The starting design was a 66-residue minibinder that laid two helices against a largely helical surface of a tail fiber assembly protein from Escherichia coli.

Target sequence: MALSPAQRHSQRIAMEQKLKRSQALETTESMHLLIRALEKDVEHVRSLPTIADRVEYKRDVLLPRWVPTVEGTTTSAPANAWQKWNGKAWVDDAEAMRTALVSEADAEKKSLLKQANDAIATLQDAVDLDMATEEEALLLIAWKKYRVLLNRIQPEDAPEIVWPEVPGNVA

Starting binder sequence: MKISKEELEYLKDSAKNLIRDVSELFGGDDPEQTEEEKEINAPLRSPVKKELKKLMEALERAALEQ

The two are predicted to dock like this:
Amino acid sequence: MALSPAQRHSQRIAMEQKLKRSQALETTESMHLLIRALEKDVEHVRSLPTIADRVEYKRDVLLPRWVPTVEGTTTSAPANAWQKWNGKAWVDDAEAMRTALVSEADAEKKSLLKQANDAIATLQDAVDLDMATEEEALLLIAWKKYRVLLNRIQPEDAPEIVWPEVPGNVA
Amino acid sequence: MKISKEELEYLKDSAKNLIRDVSELFGGDDPEQTEEEKEINAPLRSPVKKELKKLMEALERAALEQ
């Protein structure tokens, strides 16, 4: 016997309240329910005879179950930061991906420049005060060279950026 | 939360087995996955592993309360 629209609405509300109460209490009942649901899904996937059958079941049954959506929206996370929701699935957003990579490269360049400036400032003080060791003087030259190369990096070239090697021991 | 040692061990063992099963069936690190398999496994794997991580953390808290 099919449920009426009113009956389906009432059933959904009761289930939502039950889930909300279960999450809030973090009870052993909720833990058993989660485990049982996953065990059943795993067992069913294993019972399917081919990889193609398993893929179809995962796509048609498991994704809707474990990745619920609200009419064209989703509570699931994208696979990476550069995917966008098209109302049905997460798809790649090439423009967002490029923008994120350029931004990431810009932040890295700024961070490395700060590191270089700090290292140079200390070493330069030692040289200026005639207190630098031979090793410190060589390291200052290496850090200055590194900073010059860093300043030539253009973040817009991401992801095809060749970062200069960070000085450590004189190389 | 209060939980018996026996029930705690059962739940921990079940969760560990499920973590292994999810890793195998949803192909997290399997280099031999087809592109179709990778495409379907990735969005399914993340939310399932997140729920299992929450479960493991809850079980660890319960163990400390014993």

The binder's first helix ran along the target from Thr28 to Arg46, with binder Asp21 and Glu24 forming salt bridges to that arginine. Its second helix crossed target Val55, Lys58, Leu62, Leu63 and Trp66, then returned past Leu38, Leu34 and Met31. All structures and binding outcomes here came from computational prediction, and none was measured in an experiment.

Each mutant was built on, and compared with, the best design so far, called the template. Swaps always refer to binder positions.

## Mutant 1

In E7L+L18W+E36W+N41F, binder Glu7 had hydrogen-bonded to target His32 and Asn41 to target Lys58, while Leu18 lay against target Ile35, Leu38 and Glu39, and Glu36 against target Val55. Predicted binding was much weaker, with no reliable pose. Lost hydrogen bonds or crowding by the large rings could have been responsible.

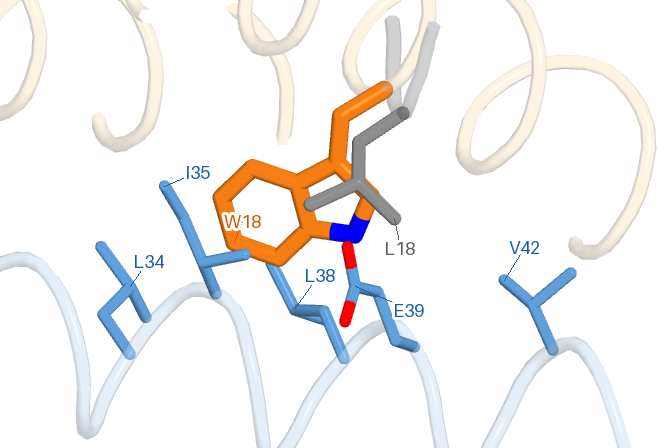
L18W overlaid on the template's pose near target Ile35, Leu38 and Glu39, with the old side chain gray, the new one orange and target residues blue. Each close-up shows one of several predicted models, with close polar atoms joined by dashes; some don't hold up in repeat predictions, and the text doesn't count them.

## Mutant 2

I3S+L18K+L25Y+E36I replaced binder Ile3, which touched target Thr28; Leu25, which rested on target Val42 and Arg46; and again Leu18 and Glu36. Predicted binding fell sharply, and the binder could not be placed with confidence. Putting a charged lysine against target Ile35 and Leu38 was one plausible cost among several.

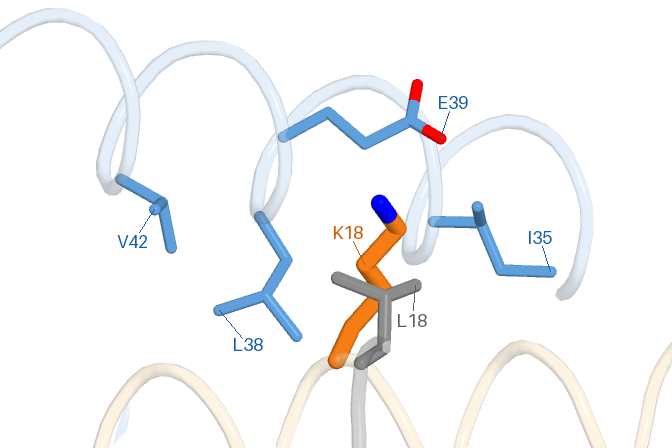
L18K beside target Ile35, Leu38, Glu39 and Val42.

## Mutant 3

Q33F+V48I changed binder Gln33, a loop residue without a steady target contact, and Val48, which sat against target Leu38 and Trp66. Predicted binding was stronger, and this mutant became the template.

Binder Ile48 kept the same partners, perhaps filling the hydrophobic space better with its extra carbon, while Phe33 only grazed target Arg54 and Lys58. Nearby, binder Glu37 left target Ile51 for Val55 and gained salt bridges to Arg54 and Lys58. These may have helped, but neither swap could be credited alone.

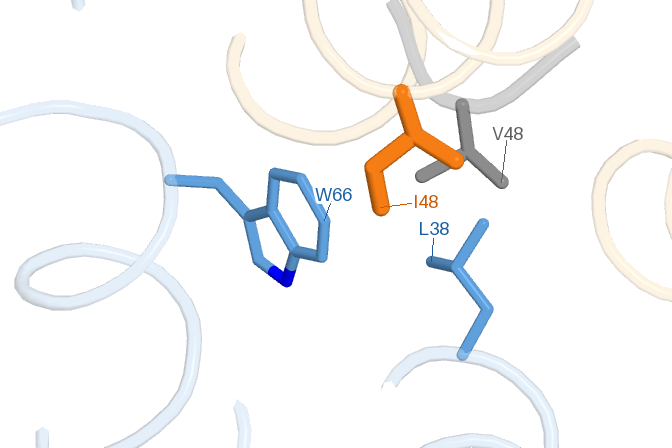
V48I beside target Leu38 and Trp66.

## Mutant 4

Before E39M+E51R+M56L, binder Glu39 touched target Lys88, Glu51 touched target Leu34, and Met56 had no regular partner on the target. The swaps strengthened predicted binding and were carried forward.

Binder Arg51 stayed on target Leu34, but neither Met39 nor Leu56 held a steady contact, and some packing elsewhere was lost. The contacts did not explain the gain.

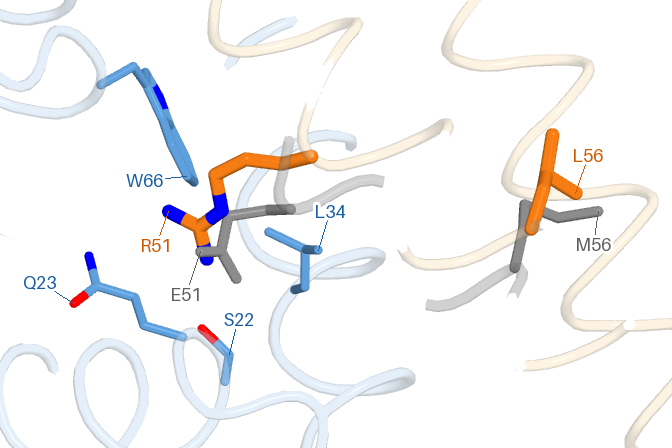
E51R and M56L with target Ser22, Gln23, Leu34 and Trp66.

## Mutant 5

E7D+A58S shortened binder Glu7, which touched target Thr28 and hydrogen-bonded to His32, and replaced binder Ala58, which brushed target Met31. Predicted binding was essentially unchanged, so the template stayed.

Binder Asp7 still reached target Thr28 but lost the hydrogen bond, suggesting that this bond was dispensable. Ser58 made the same faint contact as the alanine.

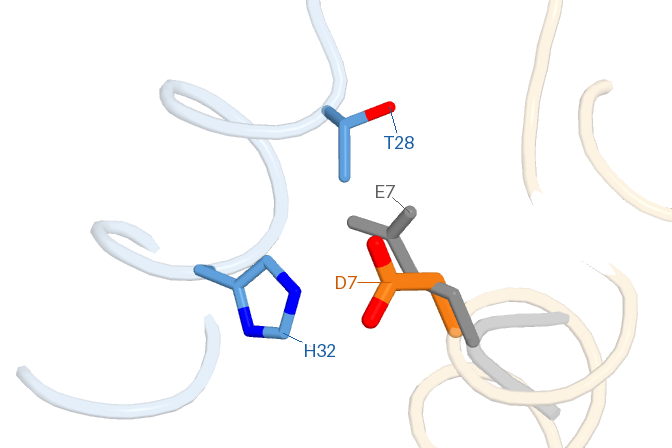
E7D near target Thr28 and His32, with the template overlaid on the new pose.

## Mutant 6

K53R+A63L altered binder Lys53 and Ala63, neither of which steadily touched the target. The prediction was for weaker binding.

The new side chains found no partners either, yet binder Met1 and Leu11 came away from target Met31, and binder Tyr10 from target His32. The effect was presumably indirect.

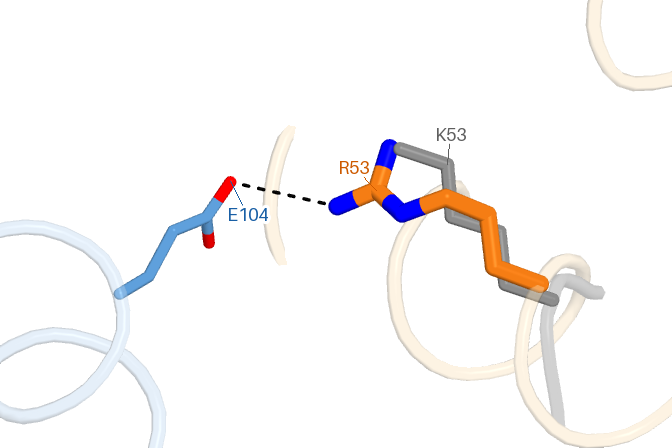
K53R and target Glu104, with the template overlaid on the new pose.

## Mutant 7

F33S+M39E+I48F+L55I replaced binder Phe33, at the edge of target Arg54 and Lys58; Met39, which lacked a steady contact; Ile48, on target Leu38 and Trp66; and Leu55, on target Met31 and Ile35. Predicted binding was far weaker, and no trustworthy pose emerged. A phenyl ring may have been too large at position 48, though this was not tested separately.

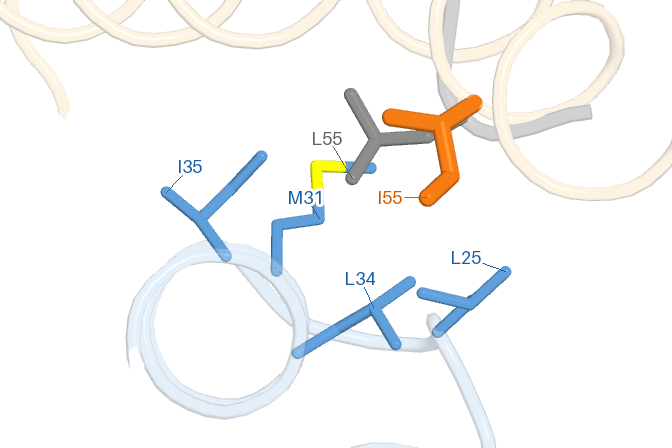
L55I overlaid on the template's pose near target Leu25, Met31, Leu34 and Ile35.

## Mutant 8

M1F+L18K+L25M+E37Q involved binder Met1, which lay on target Thr27, Thr28 and Met31; the interface leucines 18 and 25; and Glu37, which paired with target Arg54 and Lys58. A large drop in predicted binding followed, leaving the pose uncertain. Glutamine cannot form salt bridges, and L18K again brought charge to a hydrophobic patch, so either may have contributed.

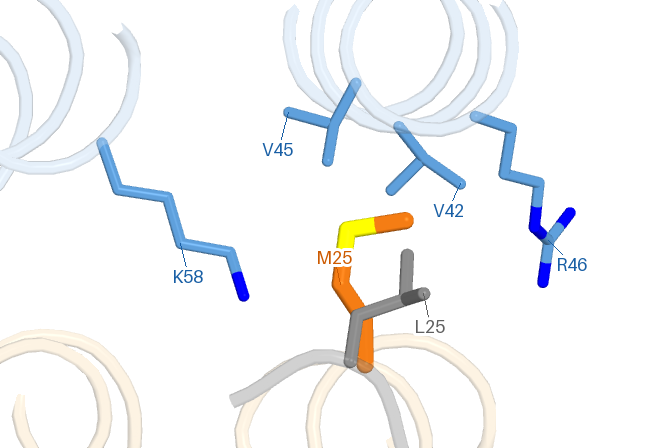
L25M among target Val42, Val45, Arg46 and Lys58.

## Mutant 9

M1L+P43R exchanged binder Met1, at the target's Thr27 to Met31 stretch, and Pro43, which touched target Leu63. Predicted binding hardly moved, and the swaps were not kept.

Binder Leu1 retained target Thr27 and Met31 but not Thr28. Arg43 still touched target Leu63, probably through its aliphatic stem.

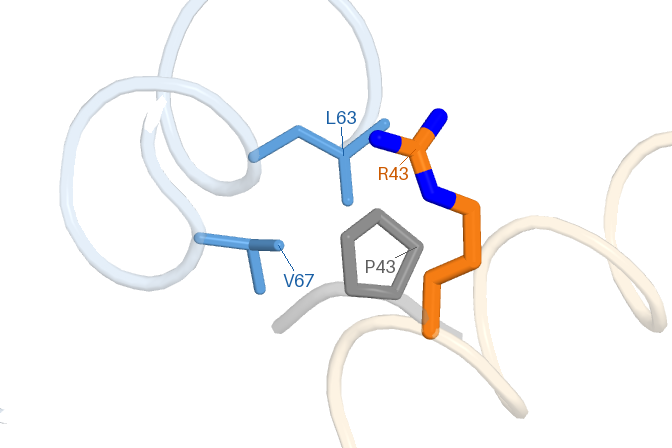
P43R beside target Leu63 and Val67.

## Mutant 10

E36A+I40V+L55A trimmed binder Glu36, which touched target Val55 and formed a salt bridge with Arg59; binder Ile40, on target Lys58, Arg59 and Leu63; and binder Leu55, on target Met31 and Ile35. Binding was predicted to be much weaker.

The pose shifted. Binder Ala36 lost the salt bridge, Val40 touched only target Val55 and Lys58, and Ala55 kept only target Met31. Binder Met1 and Leu59 also left that methionine, suggesting that a smaller residue at 55 loosened the surrounding hydrophobic cluster.

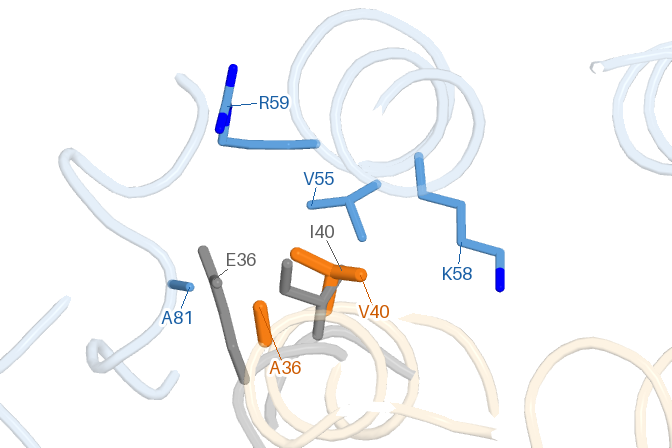
I40V and E36A near target Val55, Lys58 and Arg59, with the template overlaid on the new pose.

## Mutant 11

In S14P+L59I, binder Ser14 had rested on target Ile35, and binder Leu59 on target Met31. Predicted binding weakened greatly.

Binder Pro14 only skimmed target Ile35 and Glu39, Ile59 lost its hold, and contacts from binder Met1 to target Met31 and binder Tyr10 to target His32 disappeared. Proline lacks the backbone hydrogen needed in mid-helix and may have distorted the first helix, although I59 could also have contributed.

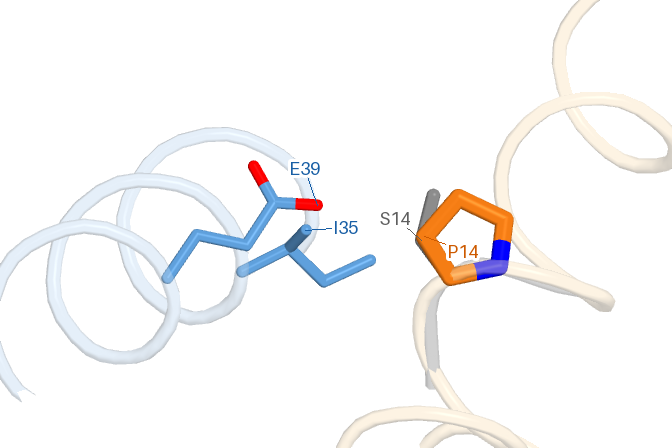
S14P near target Ile35 and Glu39, with the template overlaid on the new pose.

## Mutant 12

M1K+D21W+E37D+L59W changed binder Met1 and Leu59, both on target Met31, along with Asp21, paired with target Arg46, and Glu37, paired with target Arg54 and Lys58. The result was far weaker predicted binding without a dependable pose. Tryptophan could not preserve the salt bridge at 21, and aspartate may have been too short at 37, but the effects could not be separated.

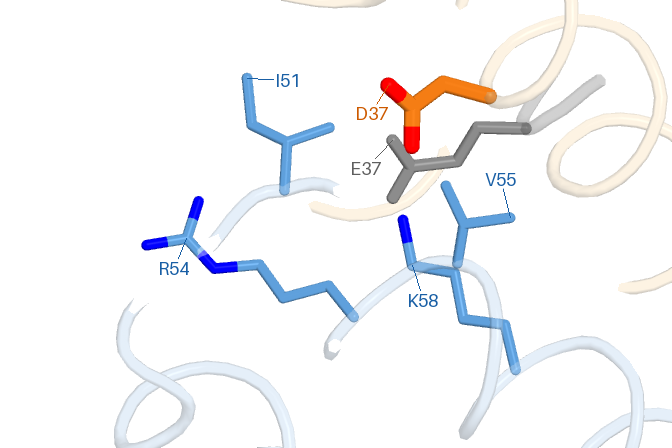
E37D among target Ile51, Arg54, Val55 and Lys58.

## Mutant 13

N17K+M39E+R51N+L55I replaced binder Asn17 and Met39, both without steady contacts; Arg51, on target Leu34; and Leu55, on target Met31 and Ile35. Predicted binding stayed about level, and the template was retained.

Binder Ile55 touched target Leu25, Met31, Leu34 and Ile35, and binder Asn51 touched target Leu25 and Leu34. Binder Lys17 came near the like-charged target Arg46, possibly offsetting the added packing. Since M39E and L55I were tolerated here, mutant 7 more likely suffered from I48F or F33S.

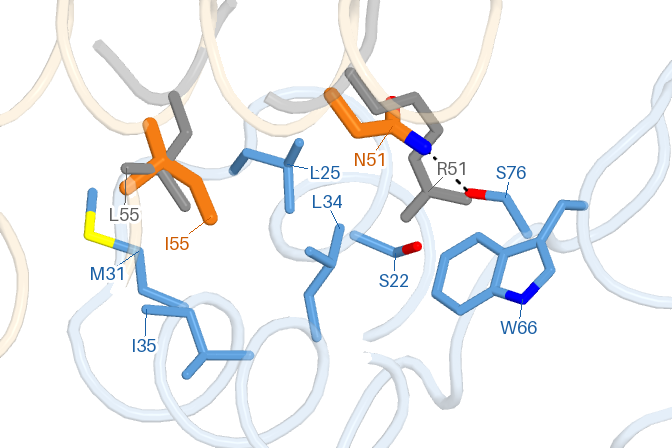
L55I and R51N near target Leu25, Met31, Leu34 and Ile35.

## Mutant 14

Of the binder residues changed in N17R+P43R+S46P+E60K, only Pro43 had a steady contact, with target Leu63. Predicted binding came out stronger, making this the new template.

Binder Arg43 kept that contact, while Arg17, Pro46 and Lys60 made no lasting ones. Binder Glu37 added packing against target Lys58. P43R had accompanied no gain in mutant 9, and the contacts left this improvement largely unexplained.

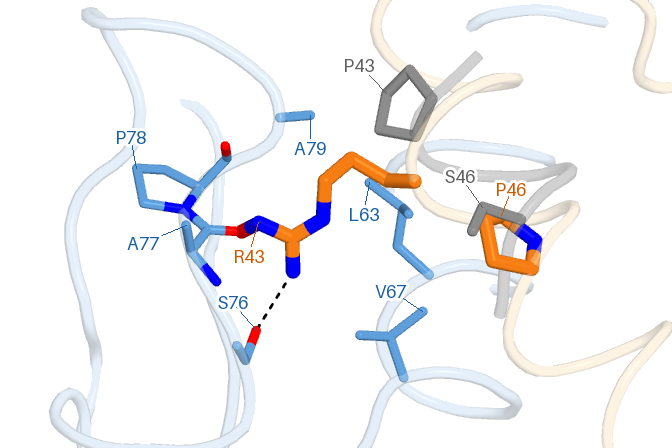
P43R and S46P with target Leu63, Val67 and Ser76 to Ala79.

## Mutant 15

L25R+F26L+L55F+A58R replaced binder Leu25, on target Val42, Val45 and Arg46; Phe26, on target Lys58 and Leu62; Leu55, now on target Leu25, Met31, Leu34 and Ile35; and Ala58, at that patch's edge. Predicted binding dropped steeply.

Binder Arg25 kept the backbone hydrogen bond to target Lys58 but left the valines and sat near target Arg46, where like charges probably repelled. Binder Leu26 lost target Leu62, binder Phe55 lost target Leu25, and binder Arg58 reached target Glu26. Reduced hydrophobic packing probably added to the cost.

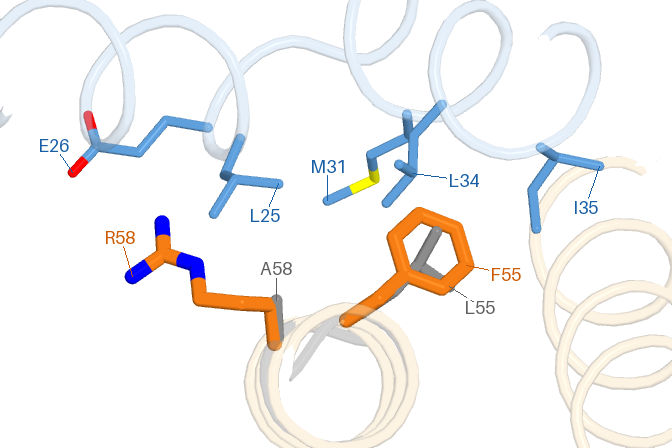
L55F and A58R near target Leu25, Glu26, Met31, Leu34 and Ile35, with the template overlaid on the new pose.

## Mutant 16

I3V+K16R+L55V changed binder Ile3, on target Thr28; Lys16, which had no steady partner; and Leu55, in the patch around target Met31. This combination weakened predicted binding.

Binder Val3 kept its contact and Arg16 made none, but Val55 reached only target Met31, and binder Met1 came away from the target. Like alanine, valine seemed too small for a site that leucine and isoleucine could span.

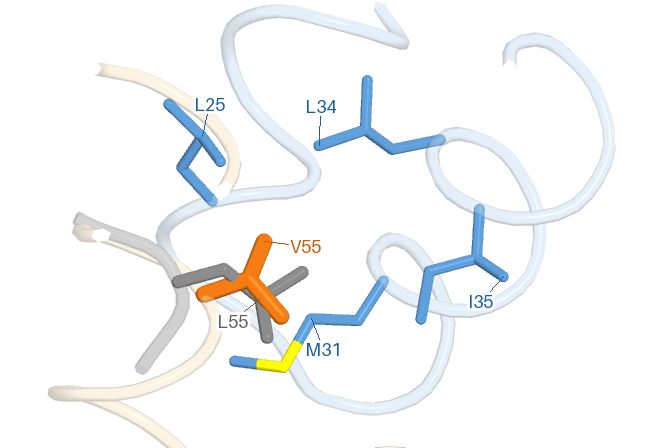
L55V among target Leu25, Met31, Leu34 and Ile35.

## Mutant 17

E37F+R51F+K54E+L59F replaced binder Glu37, the partner of target Arg54 and Lys58; Arg51, on target Gln23 and Leu34; Lys54, which brushed target Leu25; and Leu59, on target Met31. Predicted binding was much weaker.

The binder shifted, and its Glu54 made no steady contact. Binder Phe37 met target Ile51 and Val55, Phe51 met target Leu34 and Trp66, and Phe59 met target Met31 and Ile35. This packing apparently did not compensate for the lost salt bridges at 37.

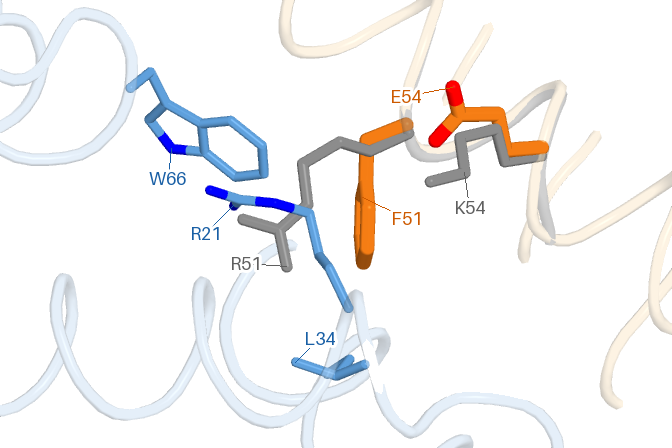
R51F and K54E near target Arg21, Leu34 and Trp66, with the template overlaid on the new pose.

## Mutant 18

A15R+E36K+I40V+L59Y altered binder Ala15, which grazed target Ile35; Glu36, paired with target Arg59; Ile40, on target Lys58, Arg59 and Leu63; and Leu59, on target Met31. There was little change in predicted binding, and the template stood.

Binder Arg15 made no steady contact, Lys36 touched target Trp82, Val40 kept target Lys58 and Leu63, and Tyr59 stayed on target Met31. The salt bridge at 36 thus looked dispensable, and position 59 could accept a ring. Tolerance of I40V also pointed toward L55A in mutant 10.

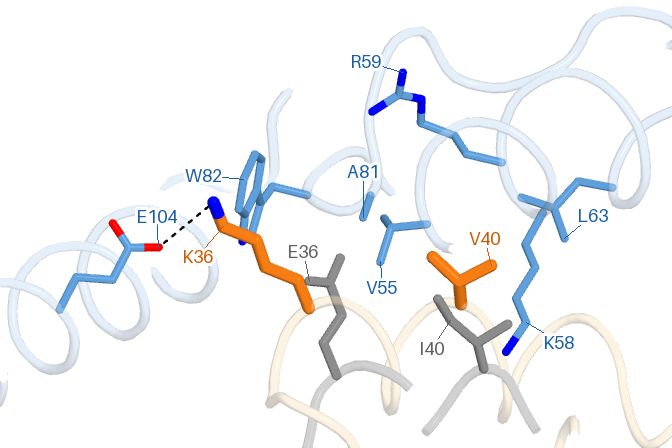
I40V and E36K with target Val55, Lys58, Arg59, Leu63 and Trp82.

## The final design

Mutant 14 was the best design overall, with a confidently modelled interface and much stronger predicted binding than the start. It carried N17R+Q33F+E39M+P43R+S46P+V48I+E51R+M56L+E60K.

Final binder sequence: MKISKEELEYLKDSAKRLIRDVSELFGGDDPEFTEEEKMINARLRPPIKKRLKKLLEALKRAALEQ

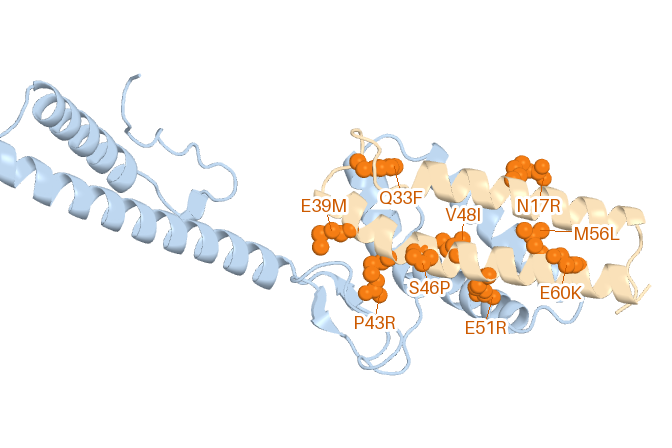
The final complex, with the target pale blue, the binder pale orange and side chains that differ from the start shown as orange spheres.

Because swaps always came in groups, preferences at single positions remained inferences. The predictions favored a hydrophobic core of medium-sized aliphatic side chains: binder Leu18 on target Ile35 and Leu38, binder Leu25 on target Val42 and Val45, binder Ile48 on target Leu38 and Trp66, and leucine or isoleucine at binder 55 against target Met31, Leu34 and Ile35. Binder Phe26 and Leu44 covered target Leu62.

Beside this core, the predictions favored acids facing the target's basic residues: binder Glu37 at target Arg54 and Lys58, and binder Asp21 and Glu24 at target Arg46, although Glu24 was never varied. Binder positions 7, 36, 43 and 51 accepted some substitutions.

The changes to avoid, judged by the company they kept in mutants with weaker predicted binding, were positive charge or large rings at binder 18 and 25, phenylalanine at 48 or 55, a small residue at 55, proline at 14, and replacement of Glu37.